The target is the UPF0122 protein GX060_08955 from a Bacillota bacterium, or possibly one domain of it. The binding site lies near its N-terminus, on helical surfaces and neighboring loops.

Target sequence: MEHFIRVYQLFSFYGQLLTEKQRLAVEWYFGHDLSLAEIASELGISRQAVHDLLKRAEQTLTAYEEKLGLAESYARRQEQLAKLDQLLKQLRDDEADPRWQQVFALLAELSK

The binder is a nanobody with three binding loops, CDR1 to CDR3, numbered sequentially rather than by an antibody scheme.

Starting sequence: QVQLVETGGGSVQAGDSLTLSCAASERTFNPNFSGWYRQVPGKEREPVAALSRLGRRTNYADSVEGRFTISRDNAKNTMYLRMSSLKPEDTAVYYCAAIHFSAGTPGLDYWGQGTQVTVSS

The predicted pose of the binder on its target:
């Protein structure tokens, strides 16, 4: 399950860089839960050809993430924004709270 | 604006069974992945069970495997968590969650408000 979610997350960032057949295979297999046999029937190719297509597509998506890191950057930004939101809510209740330094540190990181 | 709503929580005795339900506010909501999480106060939310879009793949936390079953009724567009042989350590707020991916965007996470499950010894 985690592997399927991971591949489909990378697909959301890099799917436009795949071939059309690769995009359909990834979407159907990892996102829509179709079997190799069902995809093979839809594409008019063998199950082994679908397996090879998916393997190459996954390798391509992984290689783009290794070089560009868009999924990692997005996840880090979302984590930082969630921490900032929590701190701002806490500060609204106490304006003299010493956590102002945490707020400004997070804002500086997000501005990079 | 899809909302997820959990029902079926409550208080039970150790060894009892309980079934949680998760319904989406929109009938056409068909997420790529869905599942259940739980949270004990003061601890991080942890995964319990997960289900792929067609239900062909399921995953369970080691602590609940063999006791809990995730399923979906497509006619009702409702996801379930059947919990059997409940233990006091299963006491938590249970959240249903889903991930829906659209072309050209990162996946969107959807969360319910949570339902309390309390298991007494």
């Amino acid at each position: 399950m985690e592997h399927f979610i991971r591949v489909y997350q990378l697909f959301s960032f890099y799917g436009q860089l795949l071939t059309e057949k690769q995009r359909l295979a990834v979407e159907w297999y990892f996102g829509h839960d179709l079997s190799l046999a069902e995809i093979a029937s839809e594409l008019g190719i063998s199950r082994q050809a679908v397996h090879d297509l998916l393997k190459r597509a996954e390798q391509t998506l992984t290689a783009y993430e290794e070089k560009l890191g868009l999924a990692e950057s997005y996840a880090r930004r979302q984590e930082q924004l969630a921490k900032l939101d929590q701190l701002l809510k806490q500060l609204r209740d106490d304006e003299a709270d010493p956590r102002w330094q945490q707020v400004f540190a997070l804002l500086a990181e997000l501005s990079k | 604006q899809v909302q997820l709503v959990e029902t079926g929580g409550g208080s039970v005795q150790a060894g009892d069974s309980l079934t949680l339900s998760c319904a989406a506010s929109e009938r056409t909501f068909n997420p790529n992945f869905s599942g259940w999480y739980r949270q004990v106060p003061g601890k991080e939310r942890e995964p319990v069970a997960a289900l792929s879009r067609l239900g062909r793949r399921t995953n369970y936390a080691d602590s609940v495997e063999g006791r809990f079953t995730i399923s979906r009724d497509n006619a009702k567009n409702t996801m379930y968590l059947r919990m059997s042989s409940l233990k006091p350590e299963d006491t938590a707020v249970y959240y249903c969650a889903a991930i829906h991916f659209s072309a050209g965007t990162p996946g969107l996470d959807y969360w319910g408000q949570g339902t309390q499950v309390t298991v007494s010894s």

All structures and binding changes here are computed predictions, not observations. Each step makes several swaps in the baseline, the best design so far.

## Step 1: Positions 33, 51, 59 and 101

The binder's F33 rests against target M1, F4, I5 and Y8, and its F101 against Y8, Q9 and S12. Its L51 grazes target M1, which N59 also contacts. How do F33E, L51Y, N59L and F101Q compare with the baseline?

Prediction: Binding is likely impaired. The nanobody shifts, leaving E33 with only target I5 and Q101 with only Q9. L59 meets target F4, and Y51 has no stable partner. Polar side chains probably cover this greasy surface less well than the two rings.

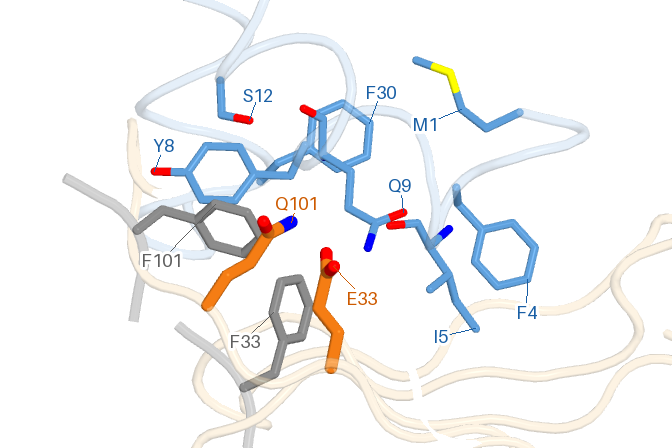
F33E and F101Q near target F4, I5, Y8 and Q9, with old side chains gray, new ones orange and target residues blue. Each close-up shows one of several predicted models, with close polar atoms joined by dashes; the text goes by what most predictions agree on, which may be fewer bonds.

## Step 2: Positions 32, 54, 55 and 104

The binder's N32 touches target Y8 and hydrogen-bonds to the G31 backbone. The backbones of its L54 and G55 bond to target D33, while G104 makes no lasting contact. Would N32S, L54F, G55T and G104P disrupt binding?

Prediction: Yes, severely, and no reliable bound arrangement emerges. Bulkier residues may distort the turn around target D33, though any of the four could be responsible.

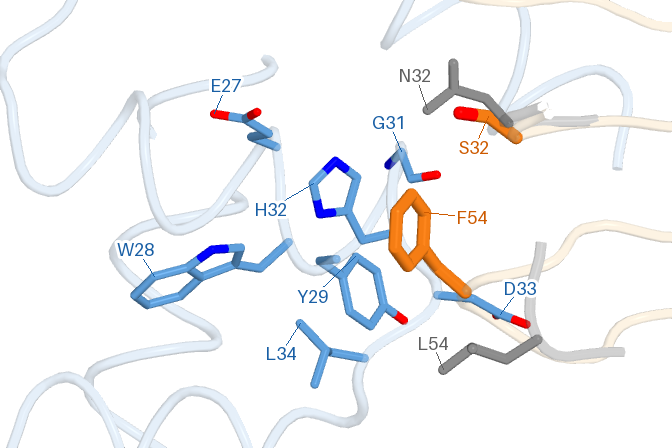
L54F and N32S, overlaid on the baseline pose, near target G31, H32 and D33.

## Step 3: Positions 52, 56 and 57

In CDR2, S52 hydrogen-bonds to target D33, while R56 and R57 form salt bridges with target E38 and D33, respectively. Can you tell whether S52G, R56H and R57T damage the interface?

Prediction: Yes, binding likely suffers. H56 and T57 still hydrogen-bond to target D33, but G52 only grazes it and both salt bridges disappear. This acidic patch seems to prefer positive partners.

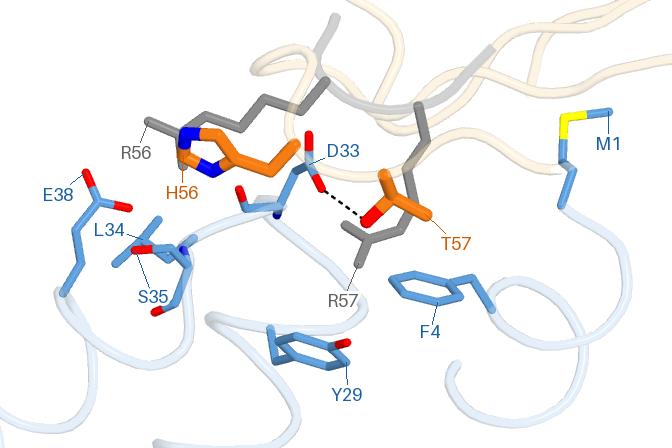
R56H and R57T beside target D33, S35 and E38.

## Step 4: Positions 51, 56 and 101

The binder's L51 skims target M1, R56 pairs with target E38, and F101 lies on target Y8, Q9 and S12. What do you expect from L51F, R56I and F101Y?

Prediction: Binding is likely much weaker, with no dependable pose. Isoleucine cannot form the salt bridge, and the two larger side chains may add strain.

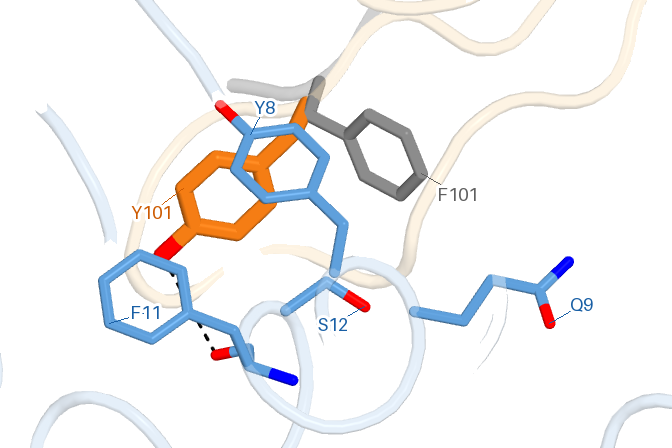
F101Y near target Y8, Q9, F11 and S12.

## Step 5: Positions 53 and 106

R53 in CDR2 lies against target H32 and hydrogen-bonds to it. P106 in CDR3 touches target F13 and Y74. Would R53Y and P106N disrupt binding?

Prediction: No, they enhance modelled binding, and this becomes the baseline. Y53 stays against target H32 without the hydrogen bond, and N106 keeps both of proline's partners. The contacts do not explain the gain.

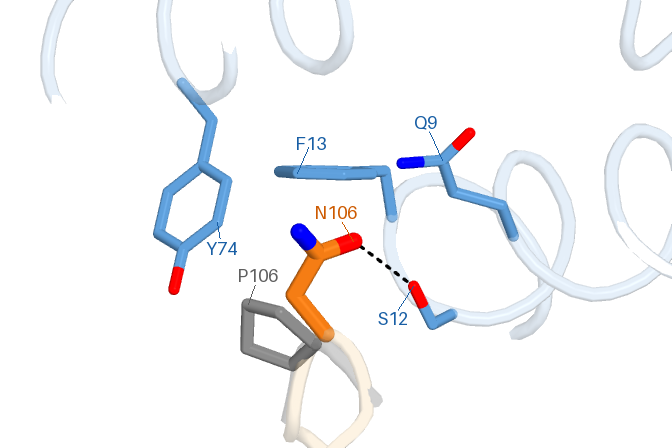
P106N beside target F13 and Y74.

## Step 6: Positions 33, 51, 99 and 105

The binder's F33 and I99 share target I5, L51 brushes target M1, and the T105 backbone bonds to target S12. Do F33L, L51G, I99V and T105I damage the interface?

Prediction: Yes, binding likely suffers badly, and the model finds no convincing placement. Leucine and valine remain hydrophobic but may be too small to fill the space around target I5.

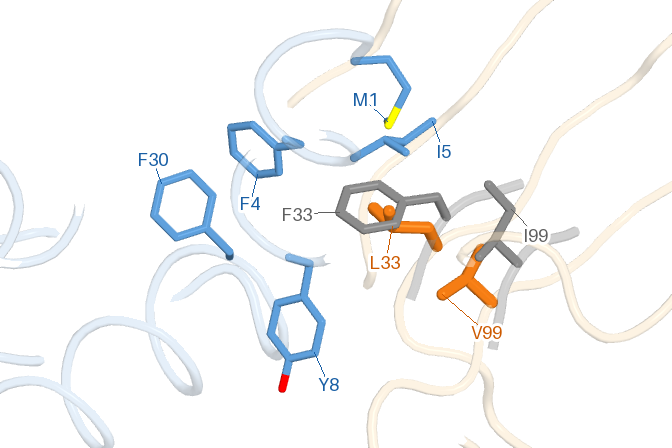
F33L and I99V near target F4, I5 and Y8.

## Step 7: Positions 106 and 107

In CDR3, N106 contacts target F13 and Y74, while G107 has no consistent partner. Where do N106P and G107L stand against the baseline?

Prediction: Binding is likely weaker. L107 reaches target Y8 and Q9, but P106 makes no steady contact. The binder's F33 also loses target Y8, and F101 loses Q9. Perhaps the leucine competes with these rings in a loop stiffened by proline.

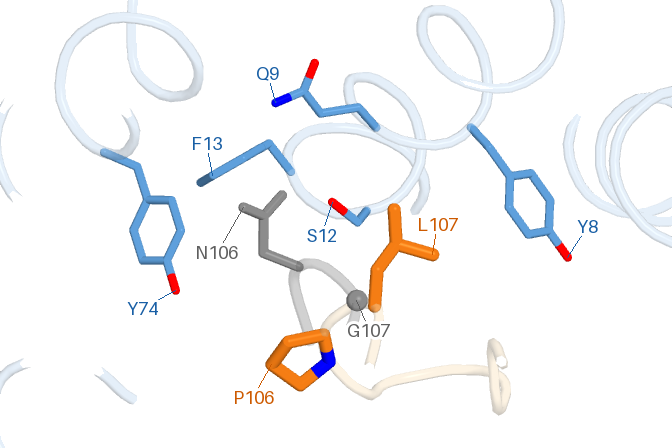
N106P and G107L near target Y8, Q9, F13 and Y74.

## Step 8: Positions 33, 50, 52 and 56

The binder's F33, A50 and S52 all touch target M1. Its S52 and R56 bond to target D33, and R56 also pairs with E38. Would F33K, A50T, S52T and R56Q disrupt binding?

Prediction: Yes, greatly, leaving no trustworthy pose. Putting a charge on the hydrophobic patch while removing one from the acidic patch is a plausible cause.

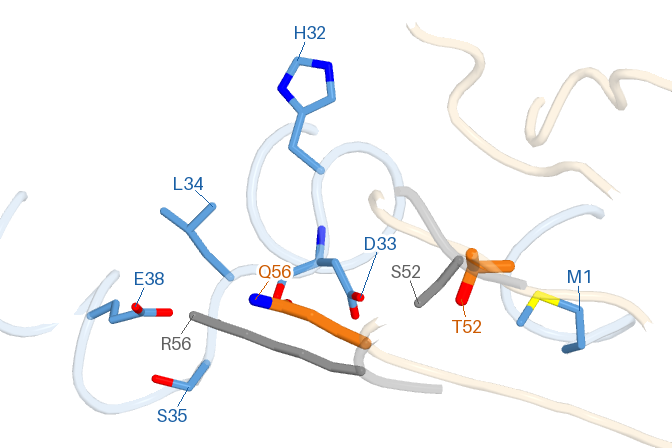
R56Q and S52T, overlaid on the baseline pose, near target M1, D33 and E38.

## Step 9: Positions 101, 105 and 107

In CDR3, F101 covers target Y8, Q9 and S12, the T105 backbone bonds to S12, and G107 has no regular contact. Can you tell whether F101M, T105R and G107L damage the interface?

Prediction: No, they likely benefit binding, and all three join the baseline. M101 meets target Y8, F11 and S12, R105 touches F11, and L107 covers Y8 and Q9, although the binder's N106 loses F13. Flexible methionine may leave room for the leucine that accompanied a loss in step 7, though position 106 differs too.

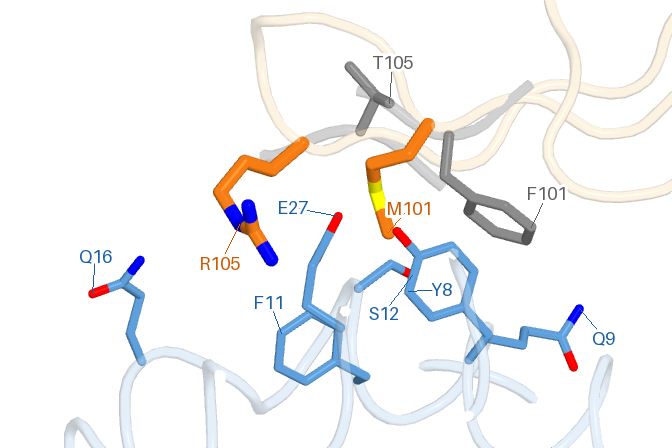
F101M and T105R beside target Y8, F11 and S12.

## Step 10: Positions 33, 57 and 105

The binder's F33 and R57 both lie on target F4. R57 also forms a salt bridge with target D33, and R105 touches target F11. How do F33L, R57N and R105Q compare with the baseline?

Prediction: Binding is likely far weaker, with no settled pose. Losing the ring and the salt bridge together could loosen both halves of the interface.

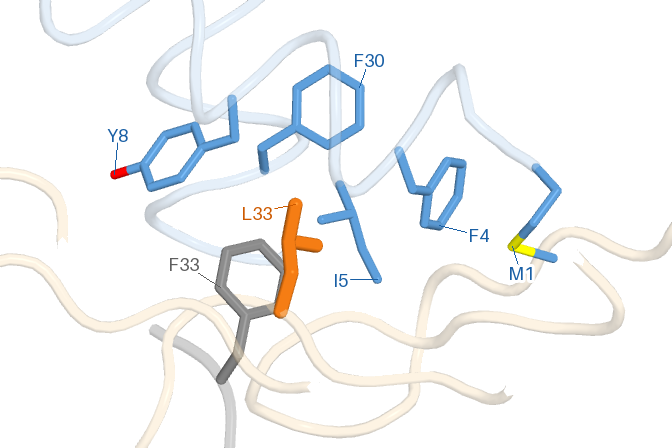
F33L near target M1, F4, I5, Y8 and F30.

## Step 11: Positions 52, 53, 59 and 109

The binder's S52 bonds to target D33 and, like N59, touches target M1. Its Y53 lies on target H32, and D109 makes no stable contact. Would S52T, Y53R, N59G and D109T disrupt binding?

Prediction: No, they strengthen modelled binding, giving a new baseline. T52 keeps the bond to target D33 and adds contact with F4, while R53 restores the bond to H32. G59 only grazes the target, and T109 stays free. The binder's F33 trades target M1 for F30, and A50 reaches F4. Threonine's extra methyl may improve packing, though it appeared in step 8's loss too and is never tested alone.

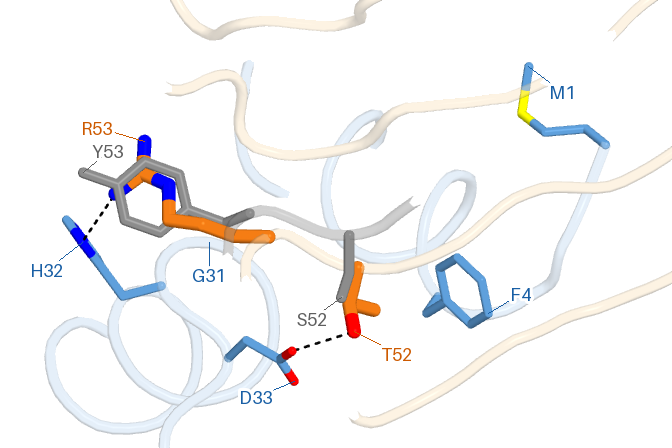
S52T and Y53R beside target F4, H32 and D33.

## Step 12: Positions 33, 54 and 107

The binder's F33 now contacts target F4, I5, Y8 and F30. Its L54 sits against target D33, and L107 against Y8 and Q9. Do F33V, L54I and L107Q damage the interface?

Prediction: Yes, binding likely suffers heavily, and no credible complex forms. Valine probably cannot span this aromatic cluster, and glutamine would offer target Y8 a less hydrophobic partner.

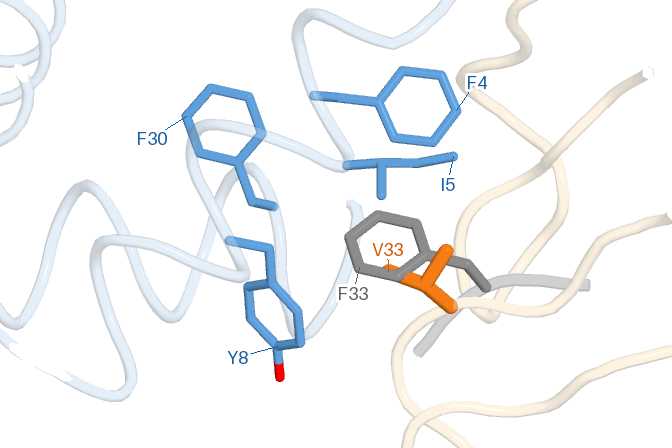
F33V among target F4, I5, Y8 and F30.

## Step 13: Positions 32, 52, 53 and 54

The binder's N32 hydrogen-bonds to target G31, R53 to H32, and both T52 and the L54 backbone to D33. What do you expect from N32G, T52L, R53M and L54I?

Prediction: Binding is likely greatly impaired, and the placement is uncertain. Three polar side chains go at once, probably stripping hydrogen bonds from this stretch of the target.

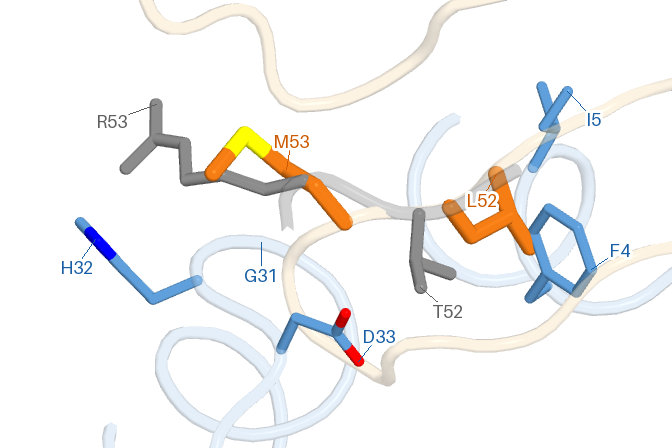
T52L and R53M, overlaid on the baseline pose, near target F4, H32 and D33.

## Step 14: Positions 32 and 53

The binder's N32 touches target Y8 and bonds to the G31 backbone, while R53 bonds to target H32. Would N32Q and R53T disrupt binding?

Prediction: Yes, modelled binding falls. Both new residues keep their neighbors but lose the hydrogen bonds, and the binder's Y60 loses a backbone bond to target E2. Glutamine may be too long for its bond, and threonine too short.

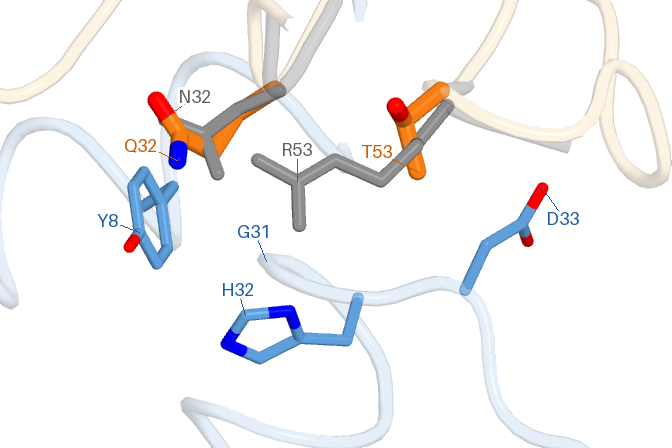
N32Q and R53T beside target Y8, G31 and H32.

## Step 15: Positions 55, 99 and 107

The binder's G55 backbone bonds to target D33, I99 rests on target I5, and L107 covers target Y8 and Q9. Can you tell whether G55R, I99V and L107R damage the interface?

Prediction: Yes, binding likely suffers greatly, with no reliable pose. Arginine may crowd the CDR2 turn, while the other swaps probably thin the hydrophobic cover on the target helix.

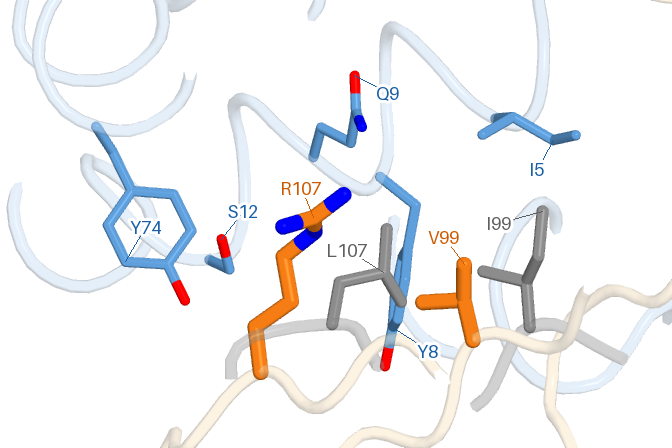
L107R and I99V near target I5, Y8 and Q9.

## Step 16: Positions 53, 55, 58 and 105

The binder's R53 bonds to target H32, and its G55 to D33. T58 skims target F4, and R105 skims F11, S12 and Q16. Where do R53Q, G55A, T58G and R105E stand against the baseline?

Prediction: Binding is likely impaired. Q53 and A55 keep their hydrogen bonds, but E105 loses contact and G58 only brushes target M1. The binder's F33 and A50 give up target F30 and F4, respectively, for M1. This partial reversal of step 11's packing may explain the loss.

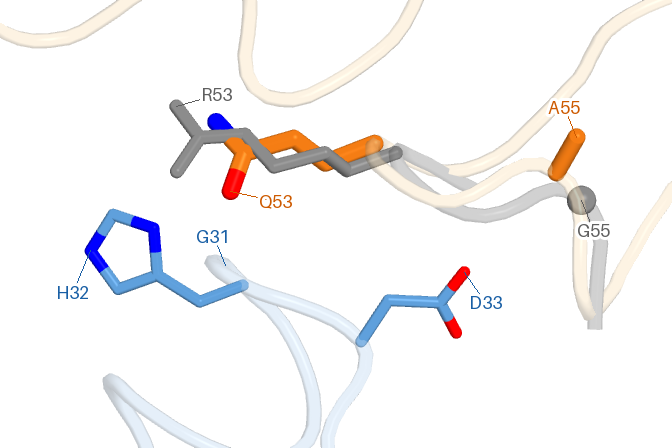
R53Q and G55A beside target G31, H32 and D33.

## Step 17: Positions 51, 55 and 99

The binder's L51 grazes target F4, its G55 backbone bonds to target D33, and I99 contacts target I5. Would L51Y, G55D and I99F disrupt binding?

Prediction: Yes, sharply, and the model cannot place the nanobody with confidence. The new aspartate may repel target D33, and the two rings may not fit.

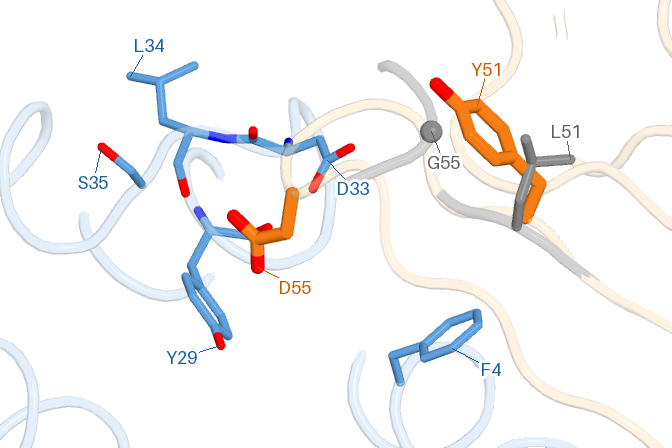
G55D and L51Y, overlaid on the baseline pose, near target F4, Y29 and D33.

## Step 18: Positions 52, 53, 54 and 56

The binder's T52, L54 and R56 all hydrogen-bond to target D33. R53 bonds to target H32, and R56 pairs with E38. Do T52H, R53S, L54N and R56K damage the interface?

Prediction: Yes, binding likely suffers severely, with no dependable pose. Lysine keeps the positive charge, but histidine may be too bulky beside target D33, and serine too short to bond to H32.

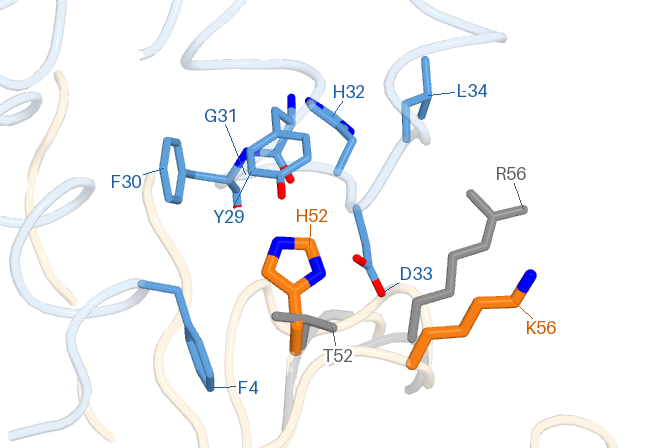
T52H and R56K, overlaid on the baseline pose, near target F4, H32 and D33.

## What the predictions favor

The best design comes from step 11 and is predicted to bind far better than the start, with a confidently modelled interface. It carries S52T, N59G, F101M, T105R, P106N, G107L and D109T.

Final sequence: QVQLVETGGGSVQAGDSLTLSCAASERTFNPNFSGWYRQVPGKEREPVAALTRLGRRTGYADSVEGRFTISRDNAKNTMYLRMSSLKPEDTAVYYCAAIHMSAGRNLLTYWGQGTQVTVSS

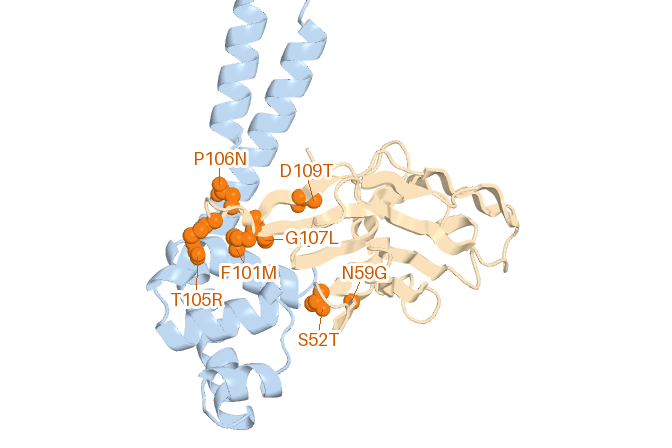
The whole final complex, with the target pale blue, the binder pale orange and side chains that differ from the start as orange spheres.

On the hydrophobic patch of target F4, I5, Y8 and F30, the predictions favor the binder's aromatic F33, supported by A50 and I99. Flexible M101 and hydrophobic L107 together extend that cover to target Q9 and S12.

Along the polar stretch, they favor the binder's N32 for the target G31 backbone and R53 for H32, although tyrosine also serves at 53. Target D33 is best met by a small hydroxyl-bearing residue at binder position 52, the backbone of L54, G55 and R56, and the charge of R57. The binder's R56 also supplies a positive partner for target E38.

The changes to avoid are smaller or charged residues at binder position 33, bulk at 52 or 55, resizing I99, polar replacements for L107, and removing the arginines at 56 and 57. Because swaps always come in groups, each of these preferences is an inference.